# A minibinder against a Mycoplasmatota O-methyltransferase

The surface covered on this O-methyltransferase from Mycoplasmatota had two parts: a helix with small and hydrophobic residues between two arginines, and a neighbouring cluster of loops mixing charged and nonpolar side chains. The binder was a 64-residue minibinder of three helices, with a long loop joining the first two.

Target sequence: MKTTISNIKNKALEEKVPIISAEGLLFLKKAIKDYQVKDILEIGSAVGYSAIEMAQIANHVTTIERDPQMVEKAKLNIKELGLEEKITLIFNDALSDEINFEERFDLIFIDAAKAQYEKFFNKYAPYLKPTGIIVTDNLNFHHLDINRVSRGTKGLIKRLNAFKLFLQNHSDYETVFSDIGDGMSISRRVSK

Starting binder: MKKLLTEEEKKELIKEFLEAFENVDPSGPYDGDPNFILFEELEKELKKILSEEELEKVYEKIEQ

Predicted starting complex, target first:
Amino acid sequence: MKTTISNIKNKALEEKVPIISAEGLLFLKKAIKDYQVKDILEIGSAVGYSAIEMAQIANHVTTIERDPQMVEKAKLNIKELGLEEKITLIFNDALSDEINFEERFDLIFIDAAKAQYEKFFNKYAPYLKPTGIIVTDNLNFHHLDINRVSRGTKGLIKRLNAFKLFLQNHSDYETVFSDIGDGMSISRRVSK
Amino acid sequence: MKKLLTEEEKKELIKEFLEAFENVDPSGPYDGDPNFILFEELEKELKKILSEEELEKVYEKIEQ
Repeated sequence: MKTTISNIKNKALEEKVPIISAEGLLFLKKAIKDYQVKDILEIGSAVGYSAIEMAQIANHVTTIERDPQMVEKAKLNIKELGLEEKITLIFNDALSDEINFEERFDLIFIDAAKAQYEKFFNKYAPYLKPTGIIVTDNLNFHHLDINRVSRGTKGLIKRLNAFKLFLQNHSDYETVFSDIGDGMSISRRVSK
Repeated sequence: MKKLLTEEEKKELIKEFLEAFENVDPSGPYDGDPNFILFEELEKELKKILSEEELEKVYEKIEQ
């Protein structure tokens, strides 16, 4: 078999496809282990790299991707690695009303359109098990100086800062932030 | 310098810009993400064609 996880990672990097950083992946894998995560929902598959890596240590990964070219690549990667029974790939917009789950998840990983993080959180948090965690990636702004970027890019930065405040002020979730990689968070339901 | 377009063309460019903004998803640096590249290109075009008042309304939508 020519296809390996390393080959998928290297090809994505060569093609500048957005994938989780090495530091972000270590943070995510540590969270999976520390919280005894079995069932994962991922929002944003890209070529399937993070889903494939999570499937090495979790029981099952459901991942949602809206880009048809990314879905095609992710399907092929999953198939060539023989992971079809461990990874369910859903081709849809994660904000579509067509997506409904009967199951609940130990971990929800948000790693998609940055401007929509609050919408993803609000839609999918109800599918979290009582003891589950929500992990968000890319909360820092890739070391961008807000005084040197266009107003449009300042809007992206404002949206991410608003999301961090939303998490910090959330009455139902406690969130821990980490500067690992490009900024990660773990959110848990507040214990009563 | 403003570039003259029809009102229909302006509406379509604004729609594409707002969609690109909502879809930006770069891992690490923002280079290589097609939505970020499109977003930057559309912002430059909108600055050429929109009045200051029209452009302000567009920015207000992304700044919440």

Nothing was measured in a lab, and every structure and outcome came from computational prediction. A script chose the substitutions, all in the binder. Each mutant was built on and compared with the incumbent, the best design up to that point, and its substitutions were kept only if it ranked higher.

## The long loop and its flanking helices

The mutant carrying N23D, G28R and F39H was predicted to bind more weakly. In helix 1, D23 formed a salt bridge with target R66, where asparagine had made a hydrogen bond, and in the loop R28 reached target P18. In helix 2, F39 had rested against target G152, T153 and L156, whereas histidine offered only a hydrogen bond to T153. Losing that nonpolar cover may have outweighed the new contacts.

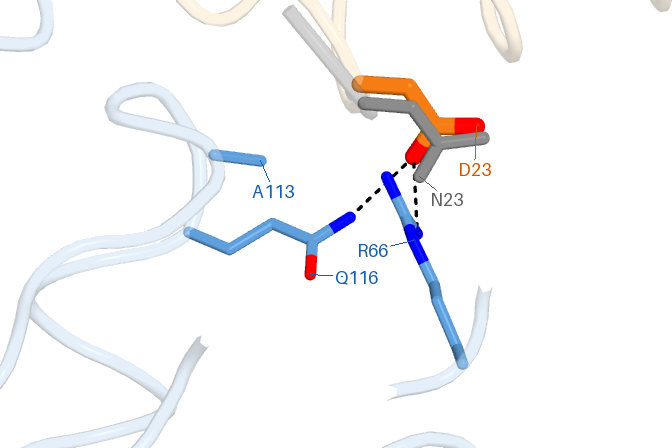
N23D near target R66, A113 and Q116, with the old side chain gray, the new one orange and target residues blue. The close-ups each come from a single predicted structure, whose polar contacts are dashed; the text goes by what most predictions agree on, which may be fewer bonds.

F21L, D25Y and Y30A together left predicted affinity about the same. F21 in helix 1 had spanned target A115, G155, L156 and R159, and leucine retained only R159. In the loop, A30 gave up target L144, while Y25 lay against target P18 and hydrogen-bonded to E65 of the target. Gains and losses may have cancelled.

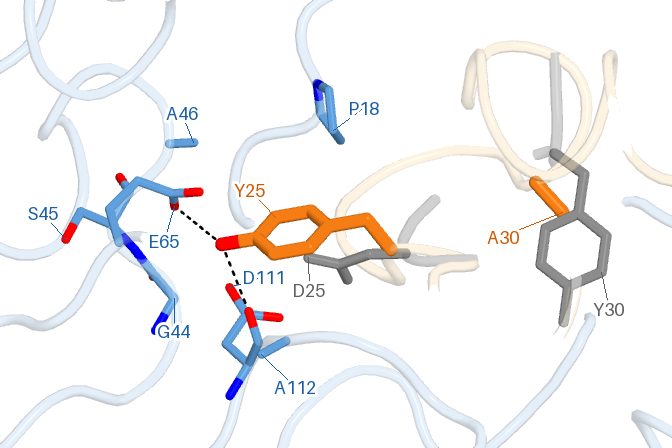
D25Y and Y30A, shown with target P18, E65, D111 and A112.

With V24D, D25K and Y59Q, computed binding fell sharply. The binder could not be placed reliably, so only the old contacts offered clues. V24 had touched target L156, D25 had paired with target K114, and Y59 in helix 3 had lain along target R151. A charge beside leucine and a lysine facing lysine were both plausible liabilities.

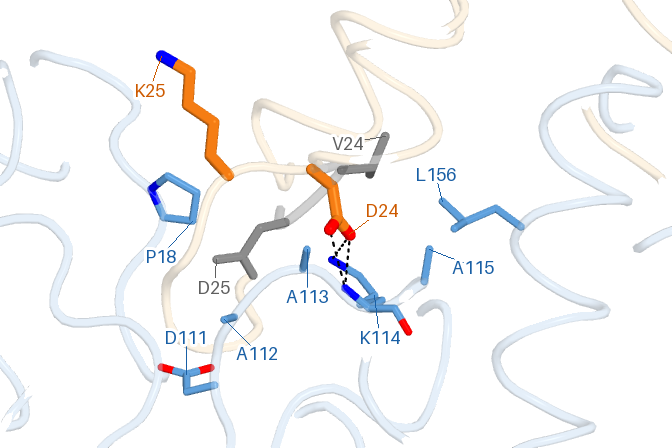
V24D and D25K, shown with target D111, K114 and L156.

The D25Y and G28S mutant was predicted to bind more tightly and became the incumbent. Tyrosine gave up the salt bridge to target K114, but it removed a negative charge near target D111 and settled against target P18 and A112. G28 had only grazed target H142, whereas serine leaned on it and made a backbone hydrogen bond. Binder P26 and P29 also gained contacts, suggesting a better-seated loop, although neither substitution was tested alone.

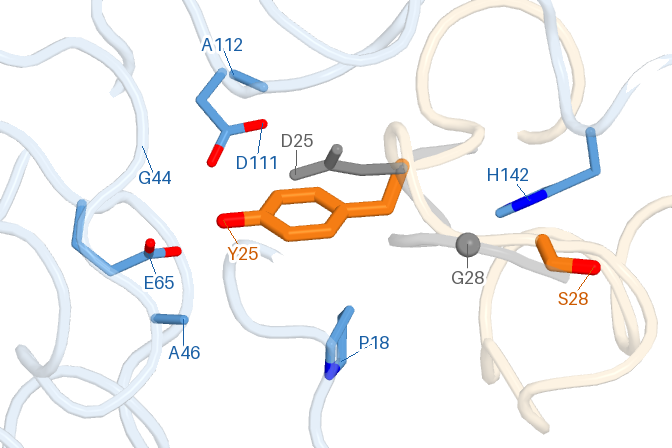
D25Y and G28S, shown with target P18, A112 and H142.

Combining F21Q, P26Q and F36A lowered predicted affinity. Q21 reached target L156 and hydrogen-bonded to R159, but no longer covered A115 or G155. Q26 exchanged proline's contacts with target D111, A112, K114 and N138 for P18, and A36 in helix 2 lost target T153 and L156. The binder shifted, perhaps because several rings that had located it were removed at once.

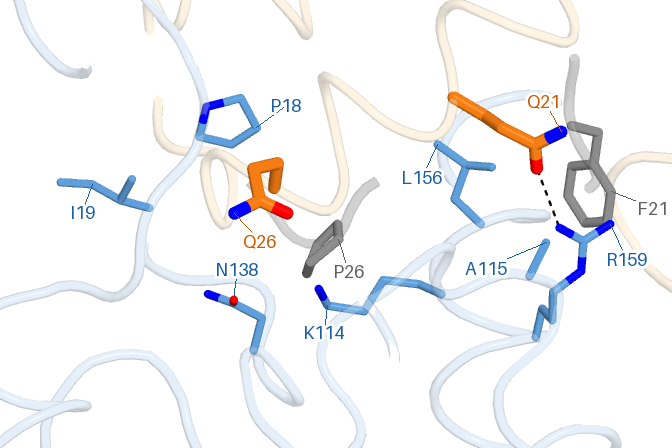
P26Q and F21Q, shown with target P18, K114, L156 and R159.

The mutant with N23H, Y25D and S27G ranked higher, and all three substitutions were carried forward alongside S28. H23 stayed against target R66 without asparagine's hydrogen bonds. D25 restored the salt bridge to target K114, despite the nearby target D111, and G27 largely withdrew from target P18. The contacts did not clearly explain the gain, though glycine may have let the loop turn with less strain.

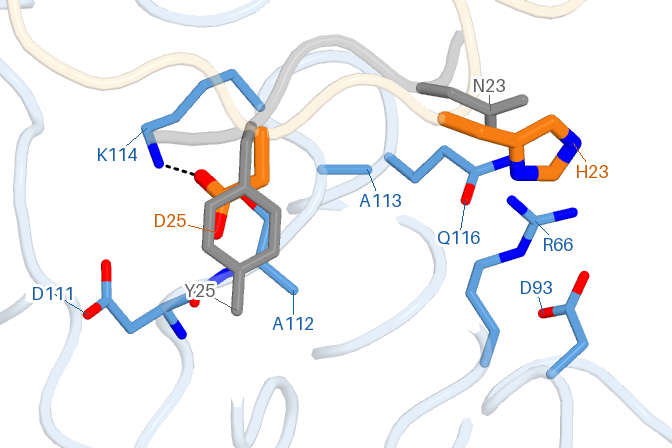
Y25D and N23H, shown with target R66, D111, K114 and Q116.

G32S alone was predicted to bind worse. Serine pressed against target K16, which the loop glycine had only brushed, and target T153 changed partners from binder F36 to F39. These small changes gave no obvious cause, but the backbone here may have needed glycine's freedom.

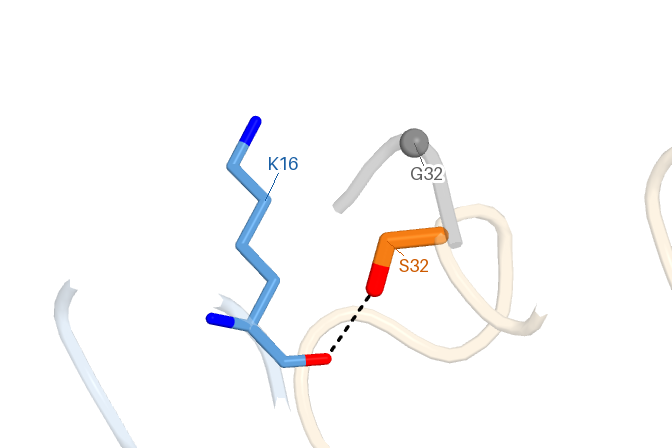
G32S beside target K16, with the old binder laid onto the new pose.

## Around the target's arginines

Predicted affinity was far lower with F21E. Glutamate formed a salt bridge with target R159 and still touched L156, but lost the ring's contacts with target A115 and G155. This single substitution suggested that charge pairing could not replace a broad nonpolar face over those small residues.

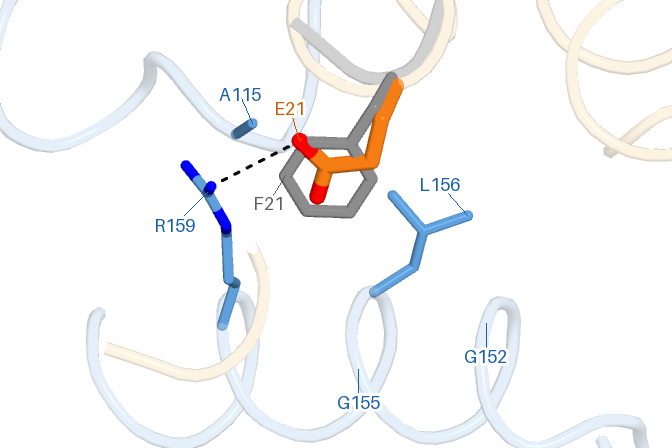
F21E among target A115, G155, L156 and R159.

D33R, E56S and E63Q sent computed binding steeply down. E56 and E63 in helix 3 had both formed salt bridges with target R151, and neither neutral replacement could do so. Q63 lay against target K158 instead, while R33 in the loop reached target P18. Stripping R151 of its acidic partners was a likely cost, though it could not be separated from the loop's charge reversal.

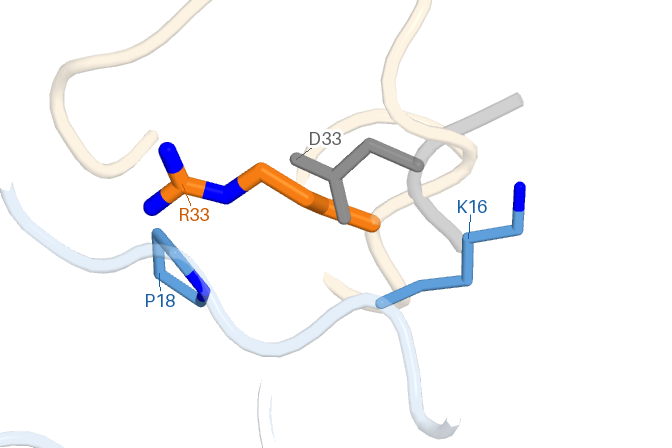
D33R beside target K16 and P18.

The E22H mutant was predicted to bind more weakly. Glutamate in helix 1 had paired with target R159, whereas histidine rested on target Q116 and made a backbone hydrogen bond to it. The salt bridge appeared to be worth more than the contacts that replaced it.

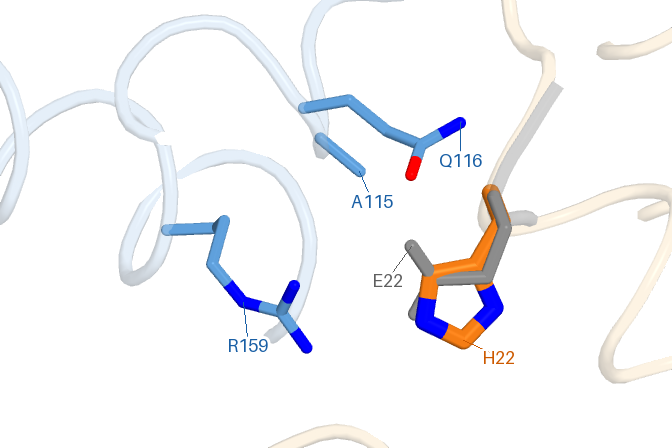
E22H near target A115, Q116 and R159.

A mutant combining E22K, H23S and G27N ranked far lower. K22 lost the salt bridge to target R159 and lay against target Q116, while S23 hydrogen-bonded to target R66. N27 extended to target P18, I19 and I20 and hydrogen-bonded to D111 of the target. The charge reversal, a side chain in place of glycine, or both could have outweighed these additions.

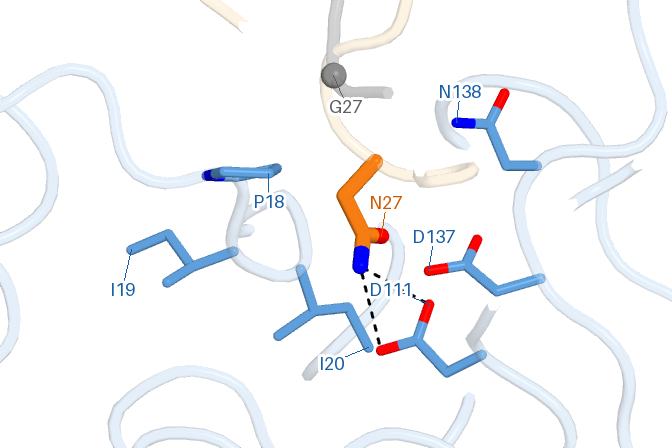
G27N near target P18, I19, I20 and D111, with the old binder laid onto the new pose.

## Helix 2 and the target's helical face

L38A raised predicted affinity and joined the incumbent. Neither leucine nor alanine at this helix 2 position made a lasting contact with the target, so the contacts did not explain the result. An indirect effect on how the helix or loop sat was possible.

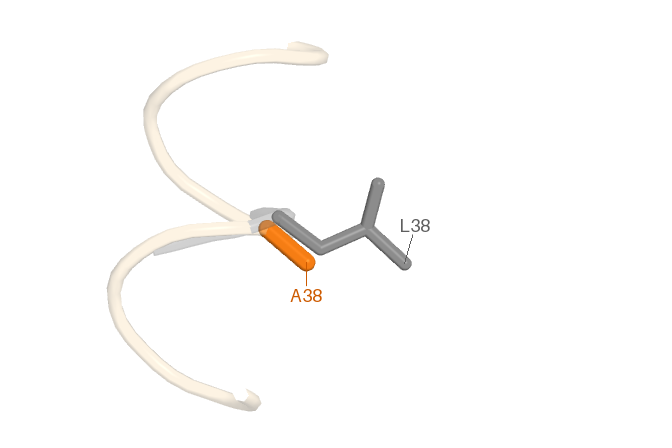
L38A, with no target residue close enough to be drawn.

F21L paired with E43I was predicted to bind much worse, and the mutant had no dependable placement. In the incumbent, F21 had covered the patch around target G155, and E43 in helix 2 had hydrogen-bonded to target S150 and the backbone of G152. An isoleucine side chain could make neither bond. Because F21L had appeared in an earlier neutral mutant, E43I was a reasonable suspect, although other substitutions might then have masked the cost of leucine.

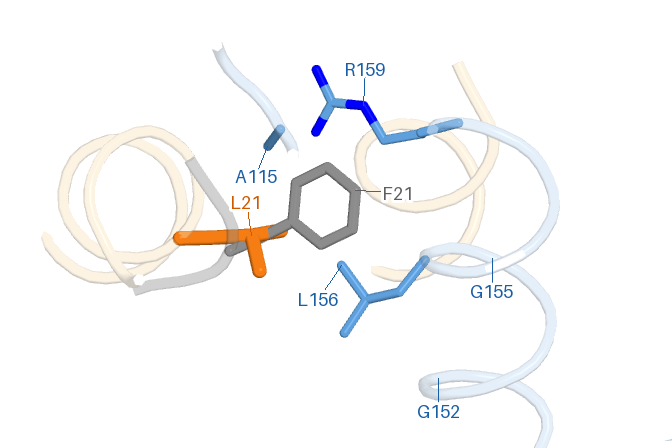
F21L, shown with target A115, G155, L156 and R159.

## The loop at target H142 and the adjoining patch

Computed binding dropped a long way with G27H and P34Y. G27 had made a backbone hydrogen bond to target H142, while histidine instead met target P18 and I19 and hydrogen-bonded to target N138. Binder P26, S28 and P29 also lost contacts with H142, and Y34 scarcely reached target K16, where proline had rested. The loop seemed to have been unseated, whether by added bulk or by loss of the proline at the start of helix 2.

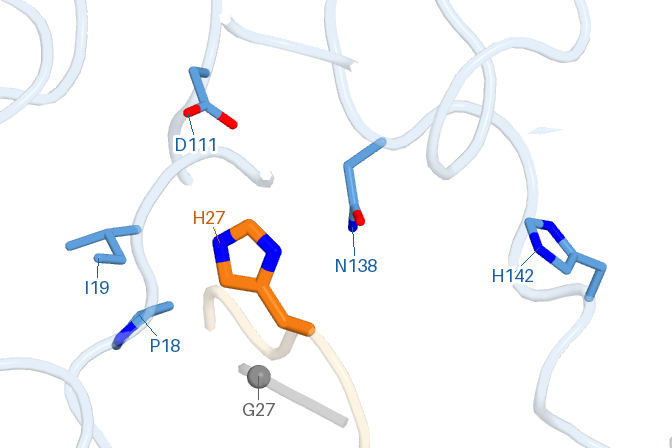
G27H among target P18, I19, N138 and H142.

The G27Y, E43Q and Y59E mutant ranked far below the incumbent, with a position too uncertain for contacts to be read. The original residues had engaged target H142, S150 and G152, and R151, respectively. A poor fit for tyrosine would agree with the other replacements of G27, but all three sites had changed together.

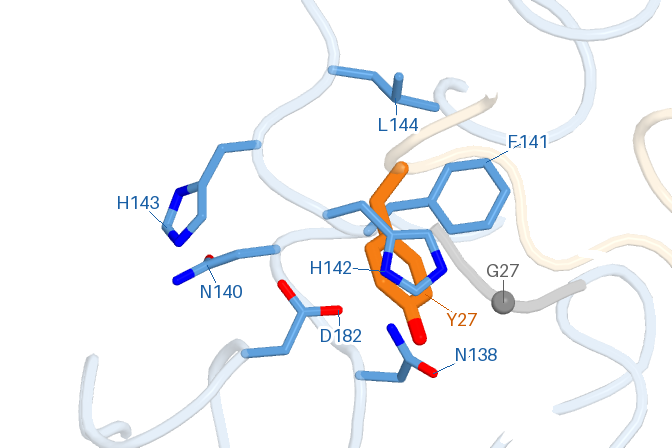
G27Y near target N138, F141 and H142, with the mutant laid onto the earlier design's pose.

L4N with D25F gave lower predicted affinity. Binder position 4 had no stable target contact in either form. F25 exchanged the salt bridge to target K114 for packing against target P18, D111 and A112, and binder P26, G27 and S28 lost contacts with target H142. Tyrosine had been acceptable at position 25 earlier, so the value of a ring there may have depended on the surrounding loop.

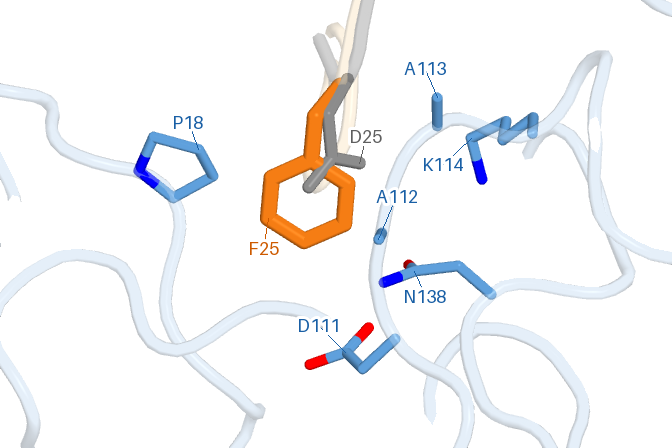
D25F among target P18, D111, A112 and K114.

On its own, F21M was predicted to bind far more weakly. Methionine kept target L156 but lost A115, G155 and R159, and binder S28 and P29 came away from target H142. Hydrophobicity alone therefore seemed insufficient, since the flexible chain did not reproduce the ring's coverage.

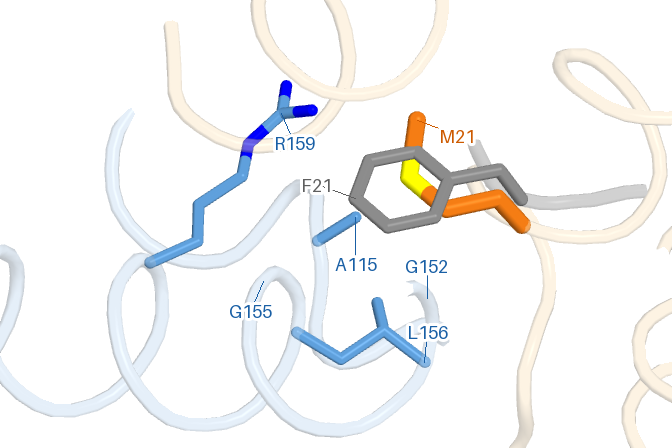
F21M near target A115, G155, L156 and R159.

For E22A, Y30Q and F39L together, predicted affinity was much lower. A22 lost the salt bridge to target R159, Q30 left target L144, and L39 no longer held target G152 or L156. Binder D25 also lost its pairing with target K114. Each substitution removed an interaction, so the cost may have been shared.

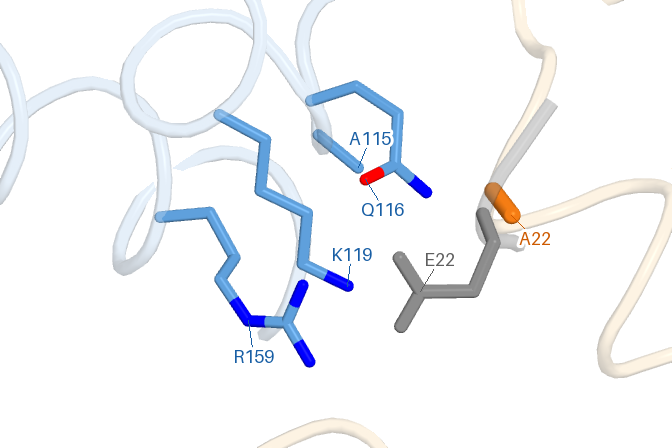
E22A near target A115, Q116, K119 and R159.

## The whole interface

The best design overall was the L38A mutant, which differed from the start by N23H, S27G, G28S and L38A. It was predicted to bind far better than the starting binder, with a confidently modelled interface.

Final binder: MKKLLTEEEKKELIKEFLEAFEHVDPGSPYDGDPNFIAFEELEKELKKILSEEELEKVYEKIEQ

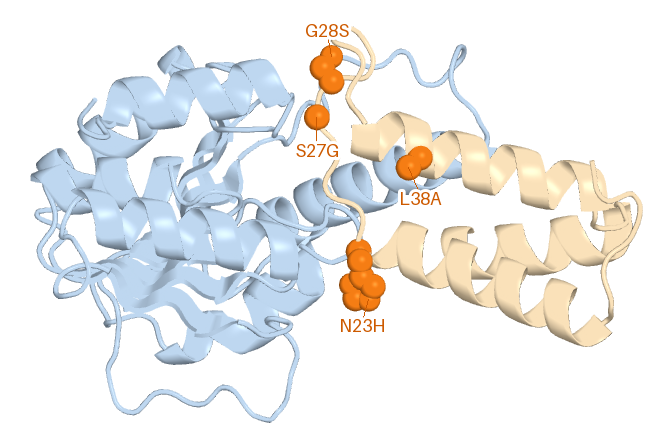
The final complex, with the target pale blue, the binder pale orange and side chains that differ from the start as orange spheres.

Along the target's helix, the predictions favored aromatic cover bordered by acids. The clearest preferences were phenylalanine at binder position 21, over target A115, G155, L156 and R159, and glutamate at 22, paired with R159. Support for binder F36 and F39 on the same helix, E43 at target S150, and E56, Y59 and E63 around target R151 came only from combined substitutions.

Among the target's loops, the predictions favored a compact binder segment, P26, G27, S28 and P29, lying against target H142. Binder D25 paired with target K114 in that arrangement, although tyrosine had served in an earlier loop. Glycine was preferred to serine at binder position 32, and alanine to leucine at 38.

The changes to avoid, by these predictions, were a charged or flexible replacement for binder F21, loss of the acids facing the target's arginines, and probably any sizeable side chain at binder position 27. New contacts alone were a poor guide, since many mutants gained some and still ranked lower.